Researcher: The target is an AraC family transcriptional regulator from Burkholderiaceae.

Target sequence: MMTDPANDYTLDRRADEIGTSSRTLARHFRDETGMSFGHWRQHMRAAEAMTRLAQGASVASVALDLGYSTPSAFIVMFRRLFGQAPQQYLSTGN

Starting binder: MSIAEEIAIDSLRRLNEQKKQVEASGKKLPKVVKILERKMETIKKIFSGSDDPEFQEFLKSVR

Backbone model:
Amino acid sequence: MMTDPANDYTLDRRADEIGTSSRTLARHFRDETGMSFGHWRQHMRAAEAMTRLAQGASVASVALDLGYSTPSAFIVMFRRLFGQAPQQYLSTGN
Amino acid sequence: MSIAEEIAIDSLRRLNEQKKQVEASGKKLPKVVKILERKMETIKKIFSGSDDPEFQEFLKSVR
């Protein structure tokens, strides 16, 4: 089950409030920010994932909560967004 | 305030809370904190041209 429906819900809800489609709002978002809403959302979900991993959640648990079919699929996405696997960022300085 | 600015405020609020959670964990995870800060800076730069006073007041709260 997806763990962050609020981002989708917020865009859909705002589209309903002003009488337009989510697709139209997504286009305006890209025009204003230079980034697609999907890409923006991926970065936010990856940041949330990293925070949960830092707090001790397992990679498998985080991947499942974010809707990835396997931990490997999550790691591939994470590396694409951040340049390194999650373990590289969880090293302590002690 | 535009829809994009509203989404940016929500995103910045979430990132700042996440940074505080990592810092409160008692672990020294400087790479994690740096990534969260870098994402906040990227969002602020995307909206650096905004003249919306409500948005600008919010930016002061997360600096």

Modeller: All structures and binding outcomes here are computed predictions, with no measured affinities behind them.

Researcher: The binder's loop residue Leu29 touches target Ala54 and Leu90, while its Lys39 hydrogen-bonds to His43 and meets Phe82. Tell me whether L29Y/K39I affects binding.

Modeller: It seems to: predicted binding improves, and this becomes the working design. Tyr29 keeps the same partners, and Ile39 lies against target His43 and Ala47. A nonpolar side chain may suit that patch better than lysine, though either mutation could be responsible.

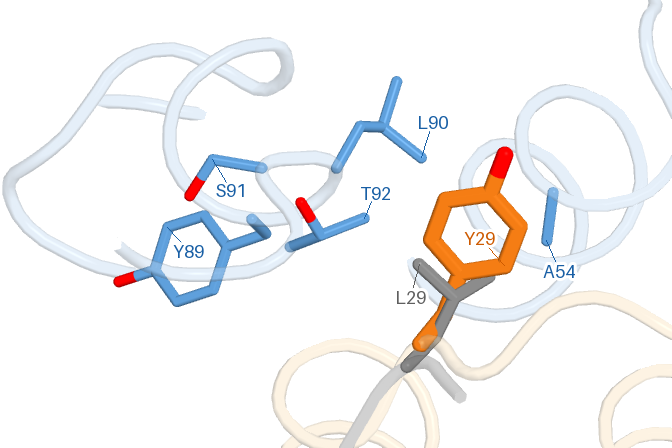
L29Y near target Ala54 and Leu90, with the old side chain gray, the new orange and target residues blue. Only one of the repeated predictions is pictured each time, with dashes for its possible hydrogen bonds; only those that persist from model to model count as bonds in the text.

Researcher: Binder Glu6 pairs with target Arg14, Ala8 touches Trp40, and Gln18 hydrogen-bonds to Glu48. Is the interaction likely to be reinforced by E6Y/A8W/Q18H?

Modeller: No, likely badly undermined. Trp8 reaches target Phe29 and Thr33, and His18 hydrogen-bonds to Thr51, but Tyr6 has no lasting partner. The lost salt bridge or tryptophan's bulk may be the cost.

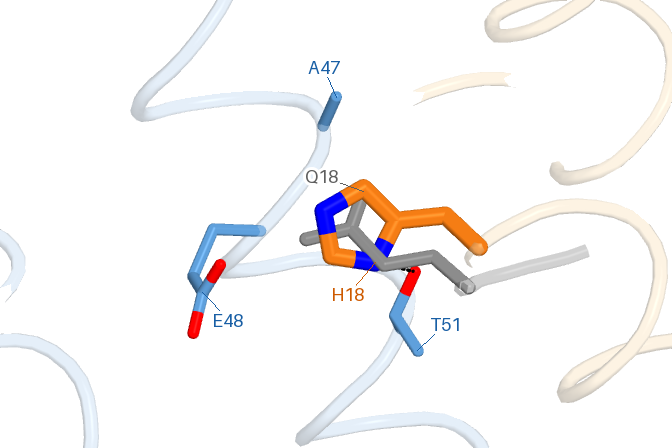
Q18H beside target Ala47, Glu48 and Thr51.

Researcher: Binder Ile3 rests on target Ile18 and Leu25, and Phe47 on Thr33 and Trp40. Assume I3L/F47Y were introduced. Is binding predicted to drop?

Modeller: Yes, it's predicted to drop. Leu3 trades target Ile18 for Arg14, and Tyr47 loses Trp40. Both give up hydrophobic partners, which may explain it.

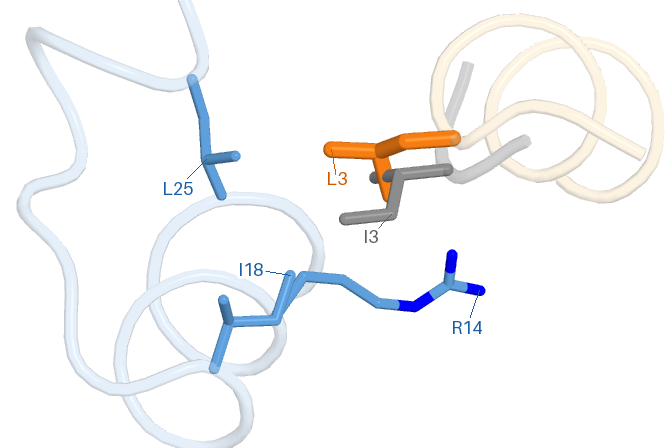
I3L among target Arg14, Ile18 and Leu25.

Researcher: Binder Leu15 contacts target Met44. Does L15F/F47A, which also removes the ring beside target Trp40, affect binding?

Modeller: It seems to: modelled binding weakens sharply. Phe15 adds target Ala47, but the binder's Ala47 only grazes Thr33. Alanine probably leaves a gap beside Trp40.

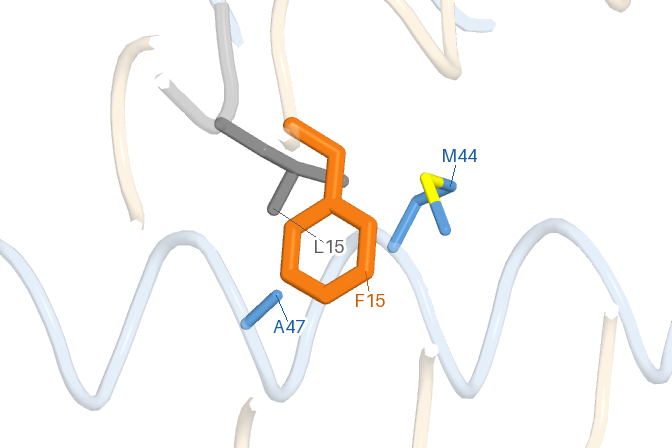
L15F beside target Met44 and Ala47.

Researcher: The binder's Arg14 touches target Met44 and forms a salt bridge with Glu48, which also hydrogen-bonds to binder Gln18. Is R14E/Q18M likely to reinforce the interaction?

Modeller: No, it's likely left as is, so the working design stays. Glu14 still touches Met44 but puts a like charge near Glu48, while Met18 lies along target Ala47, Glu48 and Thr51. Those polar bonds appear dispensable.

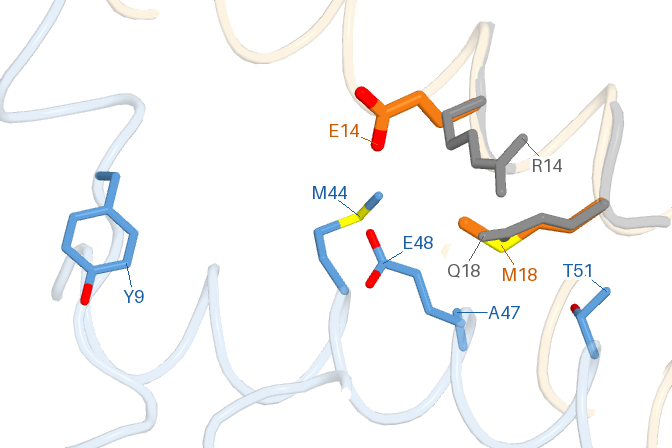
R14E and Q18M around target Met44, Glu48 and Thr51.

Researcher: Binder Ser2 hydrogen-bonds to target Glu32, Tyr29 covers Ala54 and Leu90, and Phe47 meets Thr33 and Trp40. With S2P/Y29L/F47Y, is binding predicted to drop?

Modeller: Yes, a steep drop is predicted. Pro2 cannot donate that hydrogen bond, Leu29 keeps the same partners, and Tyr47 loses steady contact. Tyrosine's hydroxyl may fit poorly where phenylalanine sat.

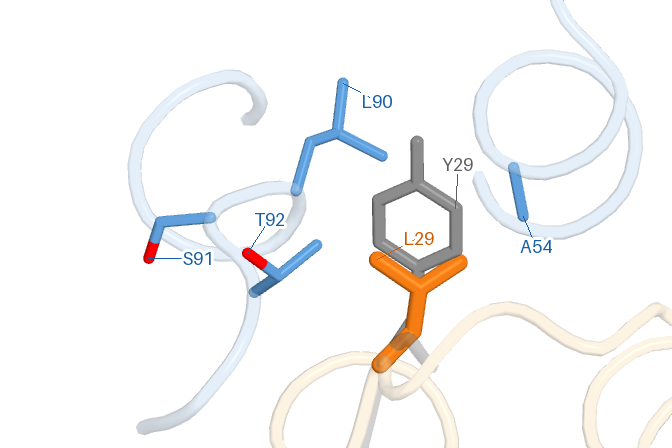
Y29L near target Ala54, Leu90 and Thr92.

Researcher: Binder Ala8 sits against target Trp40. Tell me whether A8L/Y29L, again removing the ring over target Ala54 and Leu90, affects binding.

Modeller: It seems to: computed binding weakens. Leu29 holds those contacts, while Leu8 leaves Trp40 for target Phe29 and Thr33. Position 8 may need to stay small, though losing the ring could also matter.

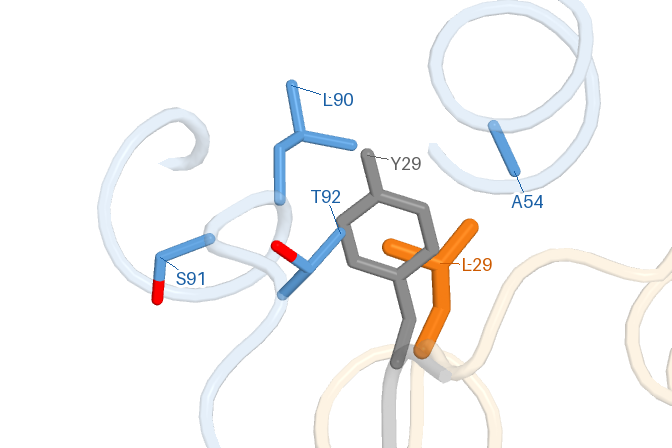
Y29L beside target Ala54, Leu90 and Ser91.

Researcher: Binder Gln21 only brushes target Thr51 and Gln55, and binder Arg14 pairs with Glu48. Is the interaction likely to be reinforced by R14E/Q21L?

Modeller: No, likely unchanged, and neither mutation is kept. Leu21 settles against Thr51, and Glu14 again touches target Met44 near Glu48. The charge at binder position 14 seems to matter little.

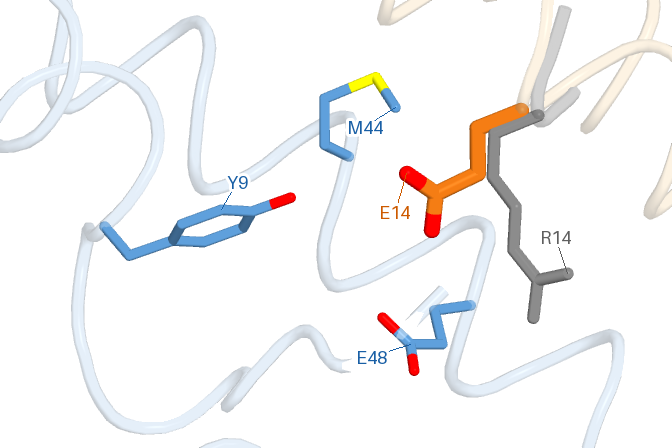
R14E beside target Tyr9, Met44 and Glu48.

Researcher: Binder Ile35 touches target Phe82 and Tyr89, Ile46 touches Thr33, and Arg14 still pairs with Glu48. Assume R14K/I35L/I46Q were introduced. Is binding predicted to drop?

Modeller: No, it's predicted to rise, and all three enter the working design. Leu35 adds target Met50 and Phe78, Gln46 adds Met35, and Lys14 keeps Met44 without the salt bridge. Leucine may fill the aromatic pocket better, but its share isn't isolated.

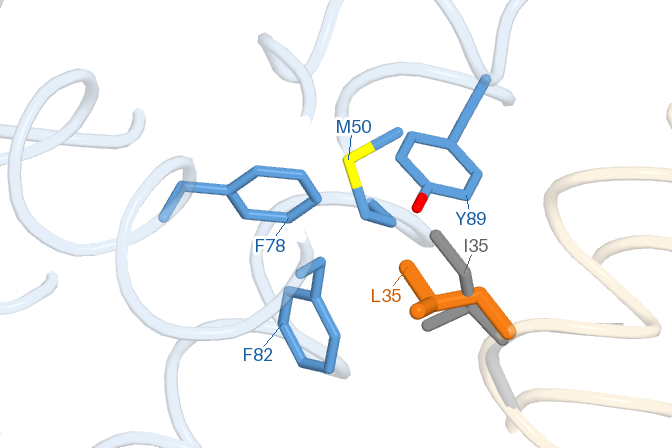
I35L among target Met50, Phe78, Phe82 and Tyr89.

Researcher: Binder Ile43 leans on target Trp40, while the terminal Arg63 has no stable partner. Tell me whether I43L/R63N affects binding.

Modeller: It seems to: predicted binding improves, and both join the working design. Leu43 spans target Trp40 and His43, binder Thr42 and Gln46 gain contacts there, and Asn63 stays free. Leucine's shape plausibly seats the second helix better, though Asn63 could act indirectly.

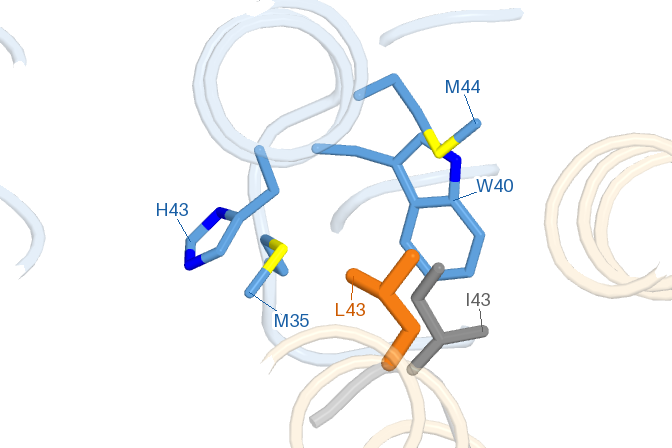
I43L beside target Trp40 and His43.

Researcher: Binder Tyr29 touches target Ala54, Leu90 and Thr92, Lys31 touches Tyr89, and Leu36 touches Ala47. Is Y29W/K31L/L36N likely to reinforce the interaction?

Modeller: No, it's likely severely undermined. The prediction cannot place this binder reliably, so its contacts are unknown. Putting polar asparagine in a nonpolar site is one possible cause.

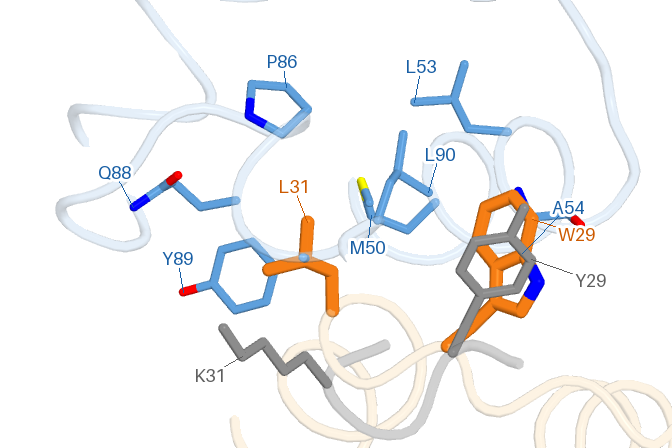
Y29W and K31L, laid onto the earlier design's pose, near target Ala54, Tyr89 and Leu90.

Researcher: Binder Asp10 forms a salt bridge with target Arg14, and Leu15 contacts Met44. Given D10M/L15P, is binding predicted to drop?

Modeller: Yes, it's predicted to fall a long way. Both new residues touch the same partners, but methionine cannot pair with a charge, and proline probably distorts the first helix.

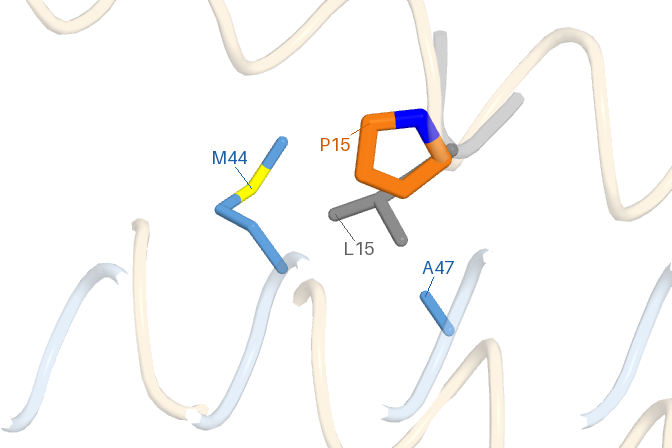
L15P beside target Met44 and Ala47.

Researcher: Binder Ile3 meets target Ile18 and Leu25, and Ile39 meets His43, Ala47 and Phe82. Tell me whether I3Y/I39R affects binding.

Modeller: It seems to: modelled binding weakens greatly. Tyr3 retains its partners, while Arg39 hydrogen-bonds to His43 but loses Ala47 and Phe82. As with the original lysine, a charge may suit this patch poorly.

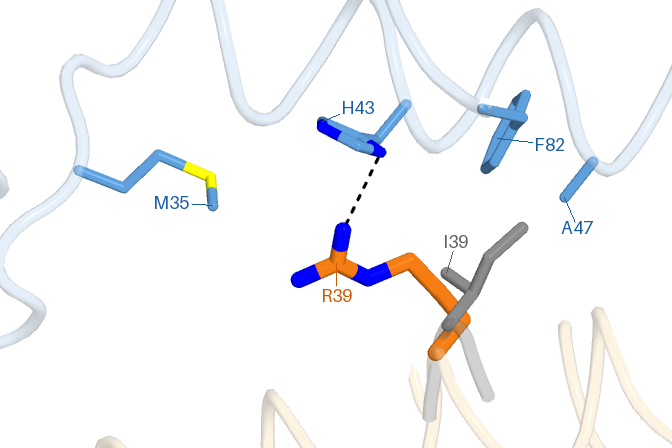
I39R among target His43, Ala47 and Phe82.

Researcher: Binder Ala4 touches target Phe29 and Glu32, Asp10 pairs with Arg14, and Leu36 touches Ala47. Is the interaction likely to be reinforced by A4T/D10M/L36F?

Modeller: No, likely undermined. Thr4 gains a hydrogen bond to Glu32 and Phe36 keeps Ala47, but Met10 hardly reaches the target. The missing salt bridge is again a suspect.

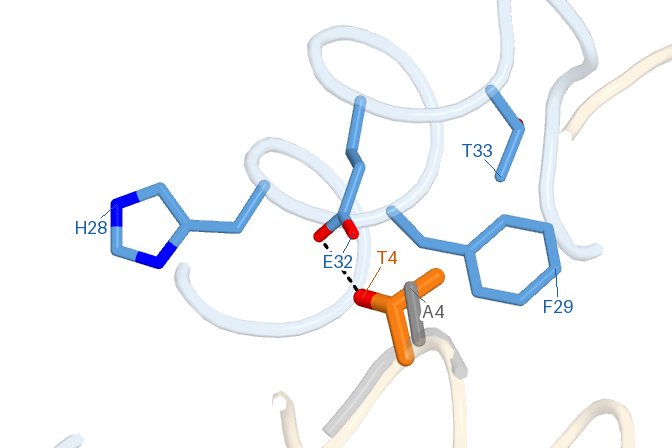
A4T beside target Phe29, Glu32 and Thr33.

Researcher: Binder Ile7 contacts target Arg14, Phe29 and Phe37, and Leu43 contacts Trp40 and His43. Assume I7A/L43F. Is binding predicted to drop?

Modeller: Yes, a drop is expected. Phe43 adds target Met44, but Ala7 loses both aromatic partners, probably leaving a hollow that the added contact cannot offset.

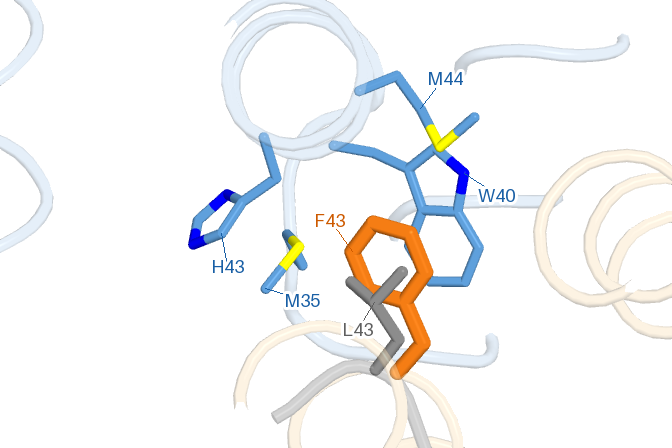
L43F among target Trp40, His43 and Met44.

Researcher: Binder Arg38 lies against target Phe82, and Tyr29 against Ala54, Leu90 and Thr92. Tell me whether Y29F/R38Y affects binding.

Modeller: It doesn't appear to in the prediction, so the working design stands. Both replacements keep the same partners, suggesting that the hydroxyl at 29 and the charge at 38 are optional.

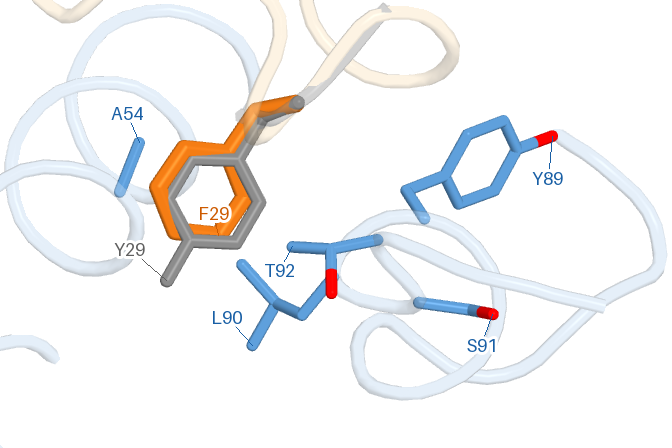
Y29F near target Ala54, Leu90 and Thr92.

Researcher: Binder Ser11 hydrogen-bonds to target Trp40 and, like Leu15, touches Met44. Is S11V/L15Y likely to reinforce the interaction?

Modeller: No, it's likely heavily undermined. Tyr15 hydrogen-bonds to Met44's backbone and reaches target Ala47, but Val11 loses both the Trp40 hydrogen bond and Met44. Those losses, or crowding by the ring, may be responsible.

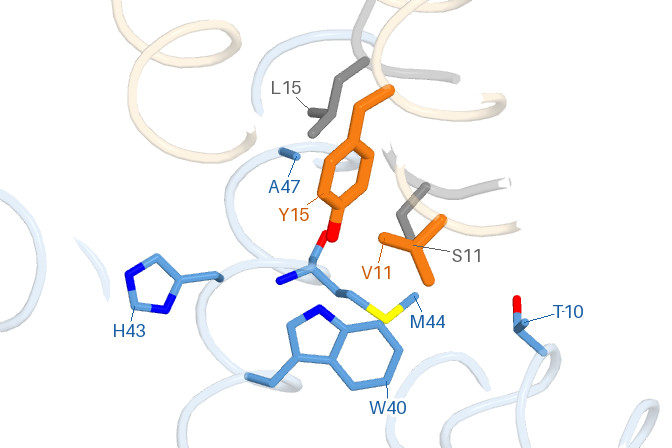
S11V and L15Y near target Trp40, Met44 and Ala47.

Researcher: Which design is best overall, and what does this target want?

Modeller: The best carries R14K/L29Y/I35L/K39I/I43L/I46Q/R63N. It is predicted to bind far better than the start, with a confidently modelled interface.

Final binder: MSIAEEIAIDSLRKLNEQKKQVEASGKKYPKVVKLLERIMETLKKQFSGSDDPEFQEFLKSVN

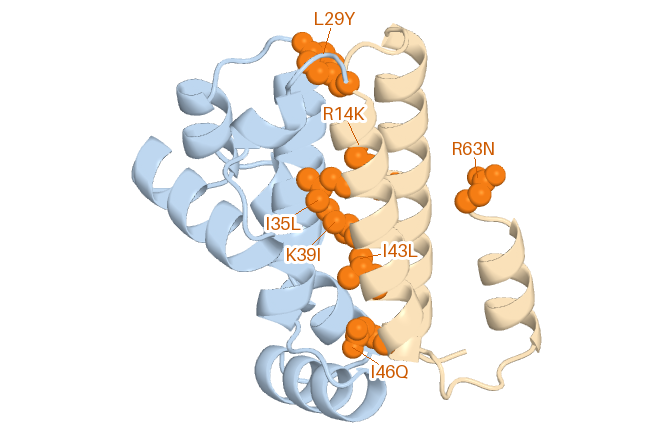
The whole final complex, with the target pale blue, the binder pale orange and changed side chains as orange spheres.

Modeller: The predictions favor two helices covering a largely hydrophobic surface, although every step combines mutations, so individual preferences are inferences. On the binder's first helix, they favor Ile3 against target Ile18 and Leu25, Ile7 against Phe29 and Phe37, small Ala8 and hydrogen-bonding Ser11 at Trp40, and Leu15 at Met44. Acidic side chains at 6 and 10 complement target Arg14.

In the binder's loop, they favor tyrosine or phenylalanine at 29, over target Ala54 and Leu90. On its second helix, they favor Leu35 in the pocket of target Phe78, Phe82 and Tyr89, Leu36 and Ile39 at Ala47, and Leu43 and Phe47 around Trp40.

Binder positions 14, 21 and 38 look tolerant. The predictions argue against bulk at 8, rings or proline at 15, charge at 39, shrinking Ile7, replacing Phe47, and giving up the salt bridges to target Arg14.